Substitutions in a minibinder against a Bacteroidota PLAT domain-containing protein

The starting design is a 69-residue minibinder that lays two helices across the strands and adjoining loops of its target, a PLAT domain-containing protein from Bacteroidota. All structures and binding outcomes here are computed predictions, and none comes from an experiment.

Target sequence: MQELNDLELSLLEGLTAKYPQLQSHILFLKVSERKATGEGLDVTLEYVVFNNEFDDTNALFSNGENIEIKGLKEGLSYVIDVTMGQITSIEFSTYKEKWDGKLTDFKILKAE

Starting design: SKREFLVQQIIDKARRKLKEAVEKFGRASREFVLKMLNSFLEQYKDDKAFRKVFEETQKIKAEFIKKFP

This is the structural model for those sequences.
């Protein structure tokens, strides 16, 4: 399993602004898989040594920020999945552009 | 627009989650699936920007109840 990268951490911090009870989860998350889908990237998250109780929060979260990536004209959108209190995935999607799934040289742009 | 695209991505993800939950848990976990759907409805019930997500989740719930009465 791999560590969260800076983009993933930044987006998860945005999630915890709305769901503060999830802030303590970030230190215990690892990436079990990053799967490129041709026009997106599916990041699967798993907990390591987390023994606190999970609440019943369910959310498909995005602040609607656009992520600028070198090589993409329109950038990326993202959705974070919270299921029964667990942060389970981050799904990145292009705007119908082909993409190799590499998260390099990114810039998060605020929604207008 | 990018907002409409995001709305559609959320709807598509919600439908995938429901399909996976039904396949994995079936009738035995009906209450779990309804709890998840009700949470999504609460998340979007008064959000004008994501009203389409709310409406689609209502349809998903209705389809689920019809299939698993």
């Amino acid at each position: 399993m791999q560590e969260l990268n800076d983009l993933e951490l930044s987006l998860l911090e945005g999630l915890t602004a709305k769901y503060p009870q999830l802030q303590s989860h970030i230190l215990f998350l690892k990436v079990s898989e990053r799967k490129a889908t041709g026009e997106g990237l599916d990041v699967t998250l798993e907990y390591v040594v987390f023994n606190n109780e999970f609440d019943d929060t369910n959310a498909l979260f995005s602040n609607g920020e656009n992520i600028e990536i070198k090589g993409l004209k329109e950038g990326l959108s993202y959705v974070i999945d919270v299921t029964m209190g667990q942060i389970t995935s981050i799904e990145f999607s292009t705007y119908k552009e082909k993409w190799d799934g590499k998260l390099t040289d990114f810039k998060i742009l605020k929604a207008e | 627009s990018k907002r409409e695209f995001l709305v559609q991505q959320i709807i598509d993800k919600a439908r995938r989650k429901l399909k996976e939950a039904v396949e994995k848990f079936g009738r035995a976990s009906r209450e779990f699936v309804l709890k998840m759907l009700n949470s999504f409805l609460e998340q979007y019930k008064d959000d004008k920007a994501f009203r389409k997500v709310f409406e689609e989740t209502q349809k998903i719930k209705a389809e689920f109840i019809k299939k698993f009465p």

On the binder's first helix, I10 rests on the nonpolar target residues L60 and V79, while K13, R16 and K17 form salt bridges with an acidic patch made by target D81 and E91. The second helix runs along target N58, A59 and L60. Each step below alters the incumbent, meaning the best design so far, and is judged against it.

Step 1 makes S39N in the second helix, where the serine touches target N58 and hydrogen bonds to it. The prediction is essentially unchanged, and the starting design remains the incumbent. Asparagine keeps both the contact and the bond, so either small polar side chain appears to serve.

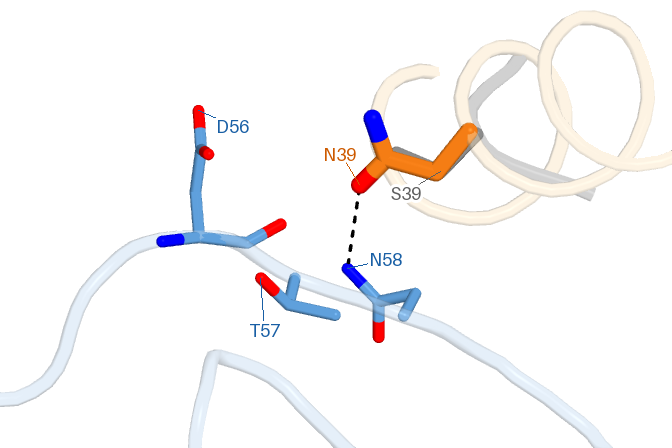
S39N beside target D56, T57 and N58, with the old side chain in gray, the new one in orange and target residues in blue. Throughout, dashed lines are the polar contacts of just the one model drawn; only those that persist from model to model count as bonds in the text.

Step 2 introduces K2T near the beginning of the first helix. The lysine lies against target E74 and Y95, forming a salt bridge with E74 and a hydrogen bond to its backbone. The variant is predicted to bind more weakly and is set aside. Threonine retains only the Y95 contact, probably because a short, neutral side chain can neither reach E74 nor complement its charge.

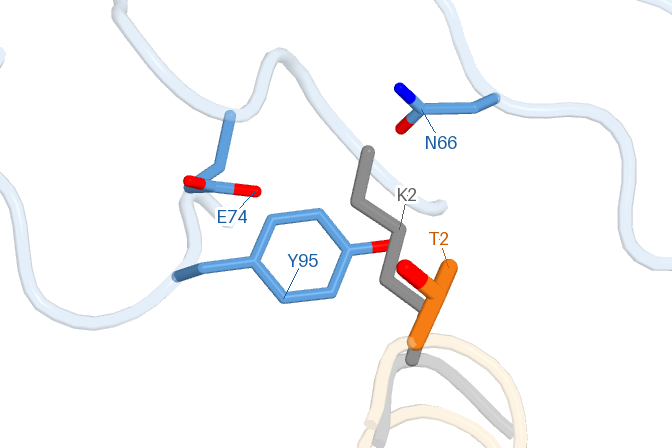
K2T with target N66, E74 and Y95.

In step 3, F5H replaces a first-helix phenylalanine that rests against target S93, T94 and Y95. The predicted effect is strongly positive, and this variant becomes the incumbent. Histidine stays against Y95 and adds hydrogen bonds to S93 and the T94 backbone. Binder Q9 also trades its bond to target S93 for bonds to S77 and the E91 backbone, and meets V79. A ring able to hydrogen bond seems to suit this polar strand end better than a purely nonpolar one.

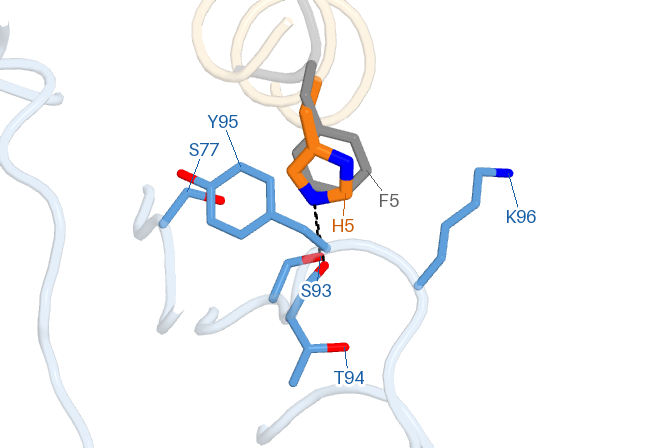
F5H with target S77, S93, T94 and Y95.

Step 4 combines Q9V and I10V in the first helix. Binder Q9 bonds to target S77 and the E91 backbone and touches V79 and S93, while binder I10 covers target L60 and V79. The pair comes out far behind in the prediction and is dropped. V9 only grazes the target, V10 keeps L60 alone, and binder H5 loses its bond to target S93. Valine may be too short at either site, but the two effects cannot be separated.

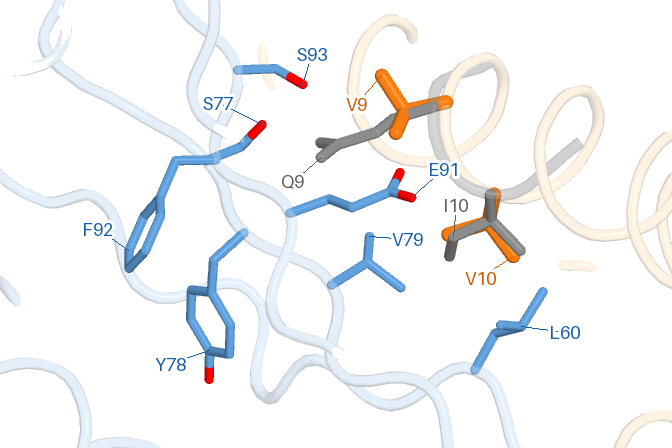
Q9V and I10V with target L60, S77, V79, E91 and S93.

Step 5 pairs S39A with Y44A in the second helix, where the serine touches target N58 and the tyrosine hydrogen bonds to the backbone of target L60. By the model, this design is much less likely to bind, so the incumbent stands. A39 still meets N58, whereas A44 has no lasting contact. Losing the tyrosine is the more plausible cause, although neither substitution is tested alone.

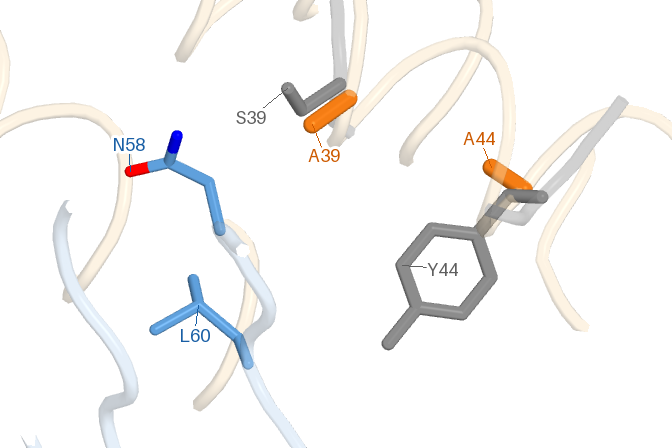
S39A and Y44A with target N58 and L60.

Step 6, F40Y, adds a hydroxyl to a second-helix ring lying across target N58, A59 and L60. The substitution is computed to be favorable and joins H5 in the incumbent. Tyrosine touches the same residues as phenylalanine, so the contacts do not explain the gain.

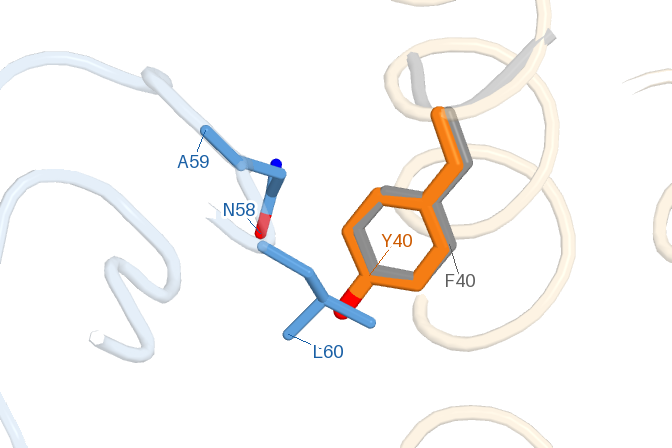
F40Y with target N58, A59 and L60.

Step 7 places A14Y in the first helix, at an alanine that only brushes target L60. The predicted effect is strongly negative, and alanine stays. Tyrosine makes fuller contact with L60, which does not in itself account for the loss. One possibility is that the large ring is hard to accommodate where the binder's helices meet the target.

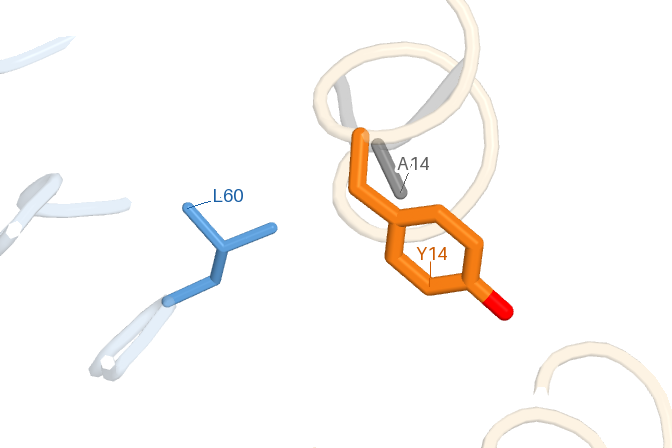
A14Y with target L60.

Step 8 tries A14I at the same alanine on the edge of target L60. This variant comes out about level in the prediction and is not adopted. Isoleucine also lies against L60, suggesting that the site accepts moderate bulk more readily than an aromatic ring, but gains nothing from the extra contact.

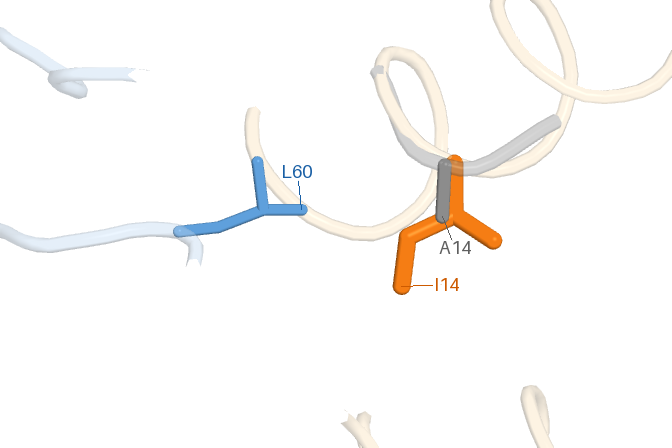
A14I with target L60.

Step 9 reverses a first-helix charge with K17D. The lysine forms a salt bridge with target D81 and a hydrogen bond with T83. Predicted binding hardly moves, and the incumbent is retained. Aspartate gives up both interactions and puts a negative charge near D81, while binder K13 loses a bond to target S89. These changes look costly, so the tolerance suggests that position 17 contributes little.

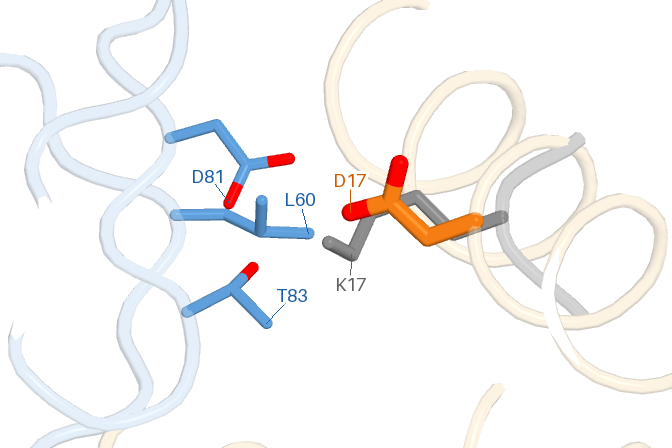
K17D with target L60, D81 and T83.

In step 10, Q43R replaces a second-helix glutamine that touches target A59 and bonds to the L60 backbone. The computed effect is neutral, and glutamine is kept. Arginine loses those contacts and sits near the like charge of target K18. The glutamine's bond may be dispensable, or offset by a new contact between binder K17 and target L60.

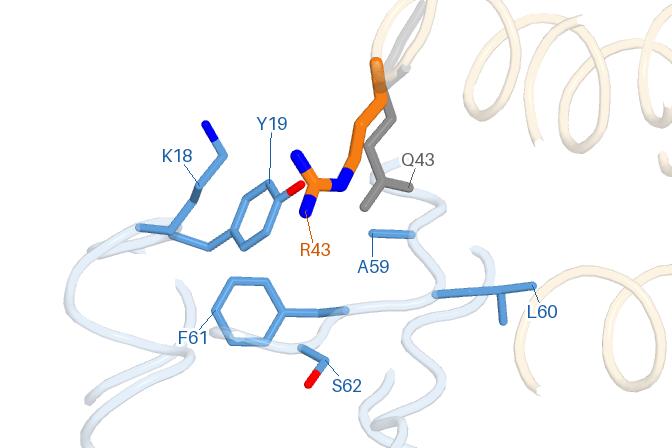
Q43R with target K18, Y19, A59 and L60.

Step 11 makes K35A, shortening a second-helix lysine that lies against target M84 and forms a salt bridge with D56. The model finds the variant about as likely to bind as the incumbent, which stays. Alanine makes only a glancing contact with target N58. The lost salt bridge probably adds little, as is common when water competes for charged groups.

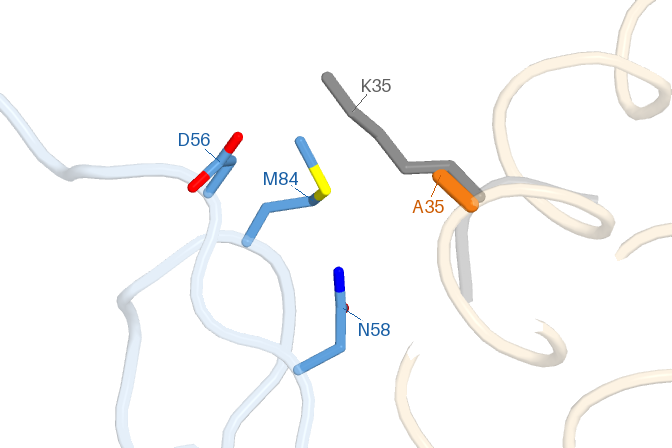
K35A with target D56, N58 and M84.

Step 12 brings I10D and A14F together in the first helix. The isoleucine sits on target L60 and V79, and the alanine just reaches L60. The combination is computed to be highly unfavorable and is discarded. No reliable bound arrangement emerges, so new contacts cannot be described. A charge facing a nonpolar patch could be responsible, as could another aromatic ring at position 14, or both.

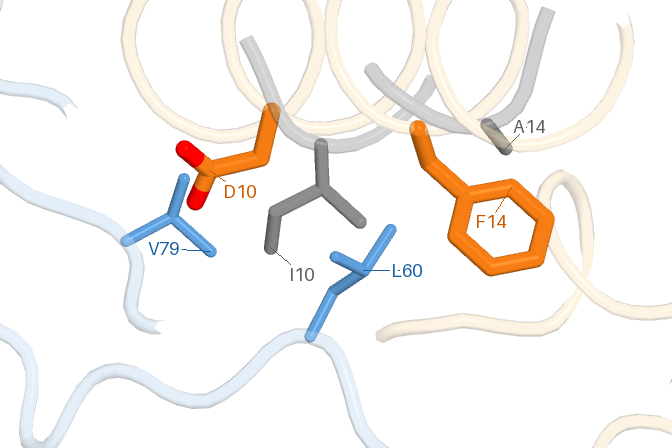
I10D and A14F with target L60 and V79.

Step 13, Q9M, exchanges the glutamine that bonds to target S77 and the E91 backbone for a nonpolar residue of similar length. Predicted binding is much the same, and Q9 remains. Methionine lacks those bonds but spreads over target S77, Y78, V79, E91, F92 and S93. Broad packing apparently compensates, and together with step 4 this hints that reach matters more here than polarity.

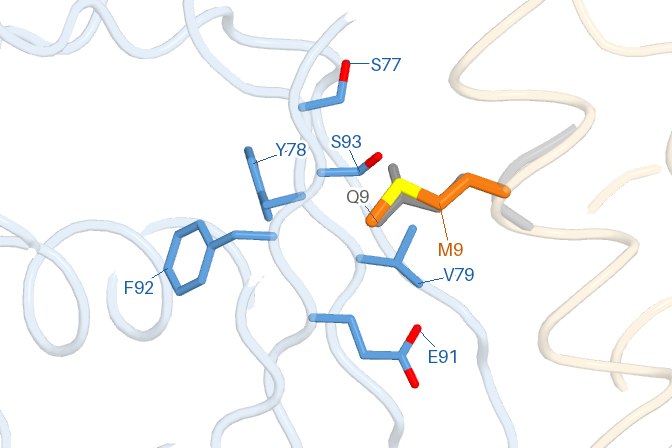
Q9M with target S77, Y78, V79, E91, F92 and S93.

Step 14 introduces L6F at a first-helix leucine resting on target S62. The variant is predicted to bind far more weakly and is not carried forward. Phenylalanine contacts target G64 instead, which suggests that the larger, rigid ring does not fit the space that leucine occupies.

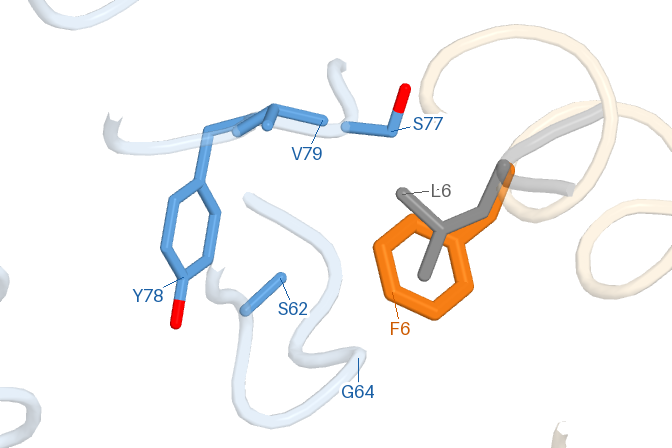
L6F with target S62, G64, S77, Y78 and V79.

Step 15 combines K13I with Y40F. The lysine touches target L60, forms salt bridges with D81 and E91, and bonds to S89, while the tyrosine covers target N58, A59 and L60. This design falls far behind in the prediction, leaving the incumbent in place. I13 meets target L60, V79 and E91 without the polar interactions, and F40 keeps the ring's contacts. Undoing step 6 presumably explains part of the loss, and its size suggests that removing the charge between two target acids also hurts.

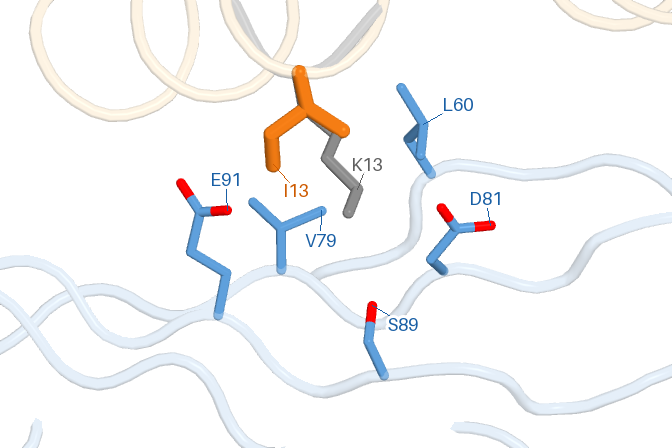
K13I with target L60, V79, D81, S89 and E91.

In step 16, M36Q changes a second-helix methionine that leans on target N58. The predicted effect is negligible, so methionine stays. Glutamine holds the same contact, which seems to be available to polar and nonpolar side chains of this length alike.

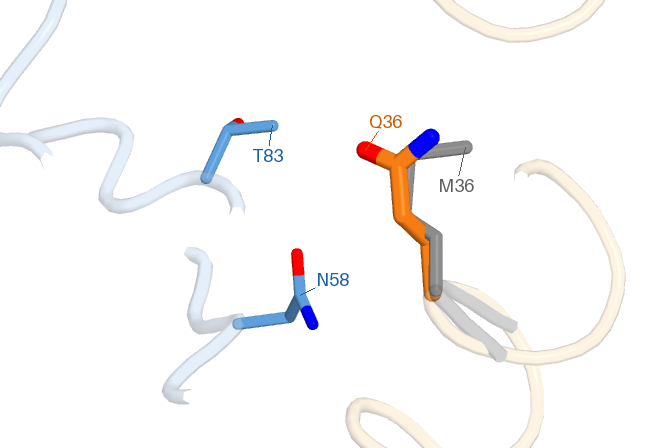
M36Q with target N58 and T83.

Step 17 pairs E31P in the second helix with F50K in a binder loop. Neither original residue has a persistent contact with the target. The variant is predicted to bind more tightly and becomes the incumbent. P31 remains out of contact and K50 only skims target S62, so the interface offers no clear explanation. A change in binder shape is possible, as is a benefit from more positive charge near an acidic target, but neither substitution can be credited separately.

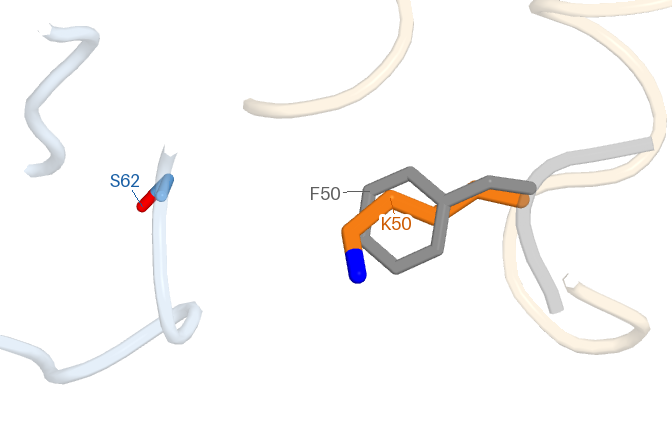
F50K with target S62.

Step 18 makes R16K in the first helix, where the arginine forms a salt bridge with target E91. The two designs are roughly even in the prediction, and arginine is retained. Lysine pairs with target D42 instead, so one salt bridge may simply stand in for the other.

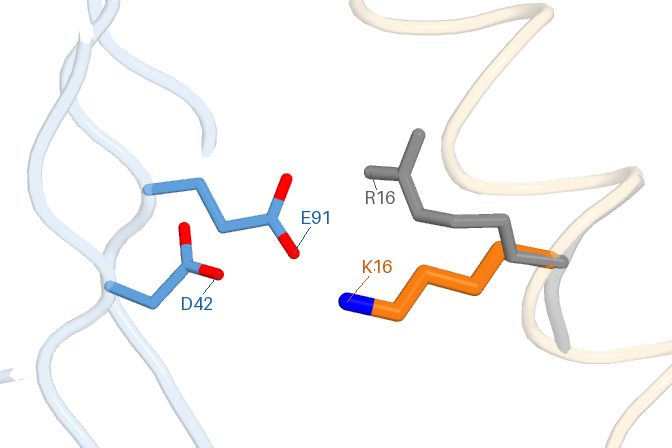
R16K with target D42 and E91.

The best design of the series is the incumbent from step 17, which carries F5H, E31P, F40Y and F50K. It comes out far ahead of the starting design in the prediction, and its interface is modelled with confidence.

Final design: SKREHLVQQIIDKARRKLKEAVEKFGRASRPFVLKMLNSYLEQYKDDKAKRKVFEETQKIKAEFIKKFP

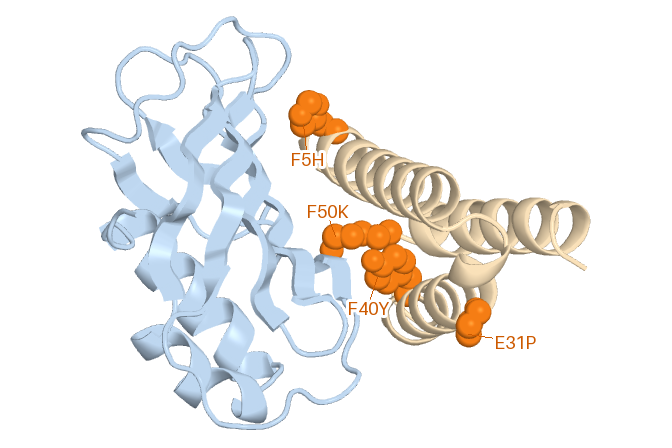
The final complex, with the target in pale blue, the binder in pale orange and side chains that differ from the start as orange spheres.

Against this target, the predictions favor a first helix whose side chains match a mixed surface in both size and polarity. Binder position 5 has the clearest preference, for a histidine that rests on target Y95 while bonding to S93 and the T94 backbone. Position 2 favors a long, positive side chain that reaches target E74, and position 6 favors leucine against target S62. Position 9 accepts glutamine or methionine, both long enough to lie across the strands. Paired substitutions suggest, less directly, keeping isoleucine at 10 over target L60 and V79, and lysine at 13 beside target D81.

On the second helix, the predictions favor tyrosine at 40 along target N58 to L60, and probably tyrosine at 44 for its bond to the L60 backbone. Binder P31 and K50 are supported only as a pair. Positions 16, 17, 35, 36, 39 and 43 each tolerate the single substitution tried, so a modelled salt bridge or hydrogen bond does not always mark an important residue. The predictions argue against aromatic bulk at 6 or 14 and a short, neutral residue at 2. With less certainty about the individual causes, they also argue against shortening 9 and 10 together, placing a charge at 10, and removing the charge at 13.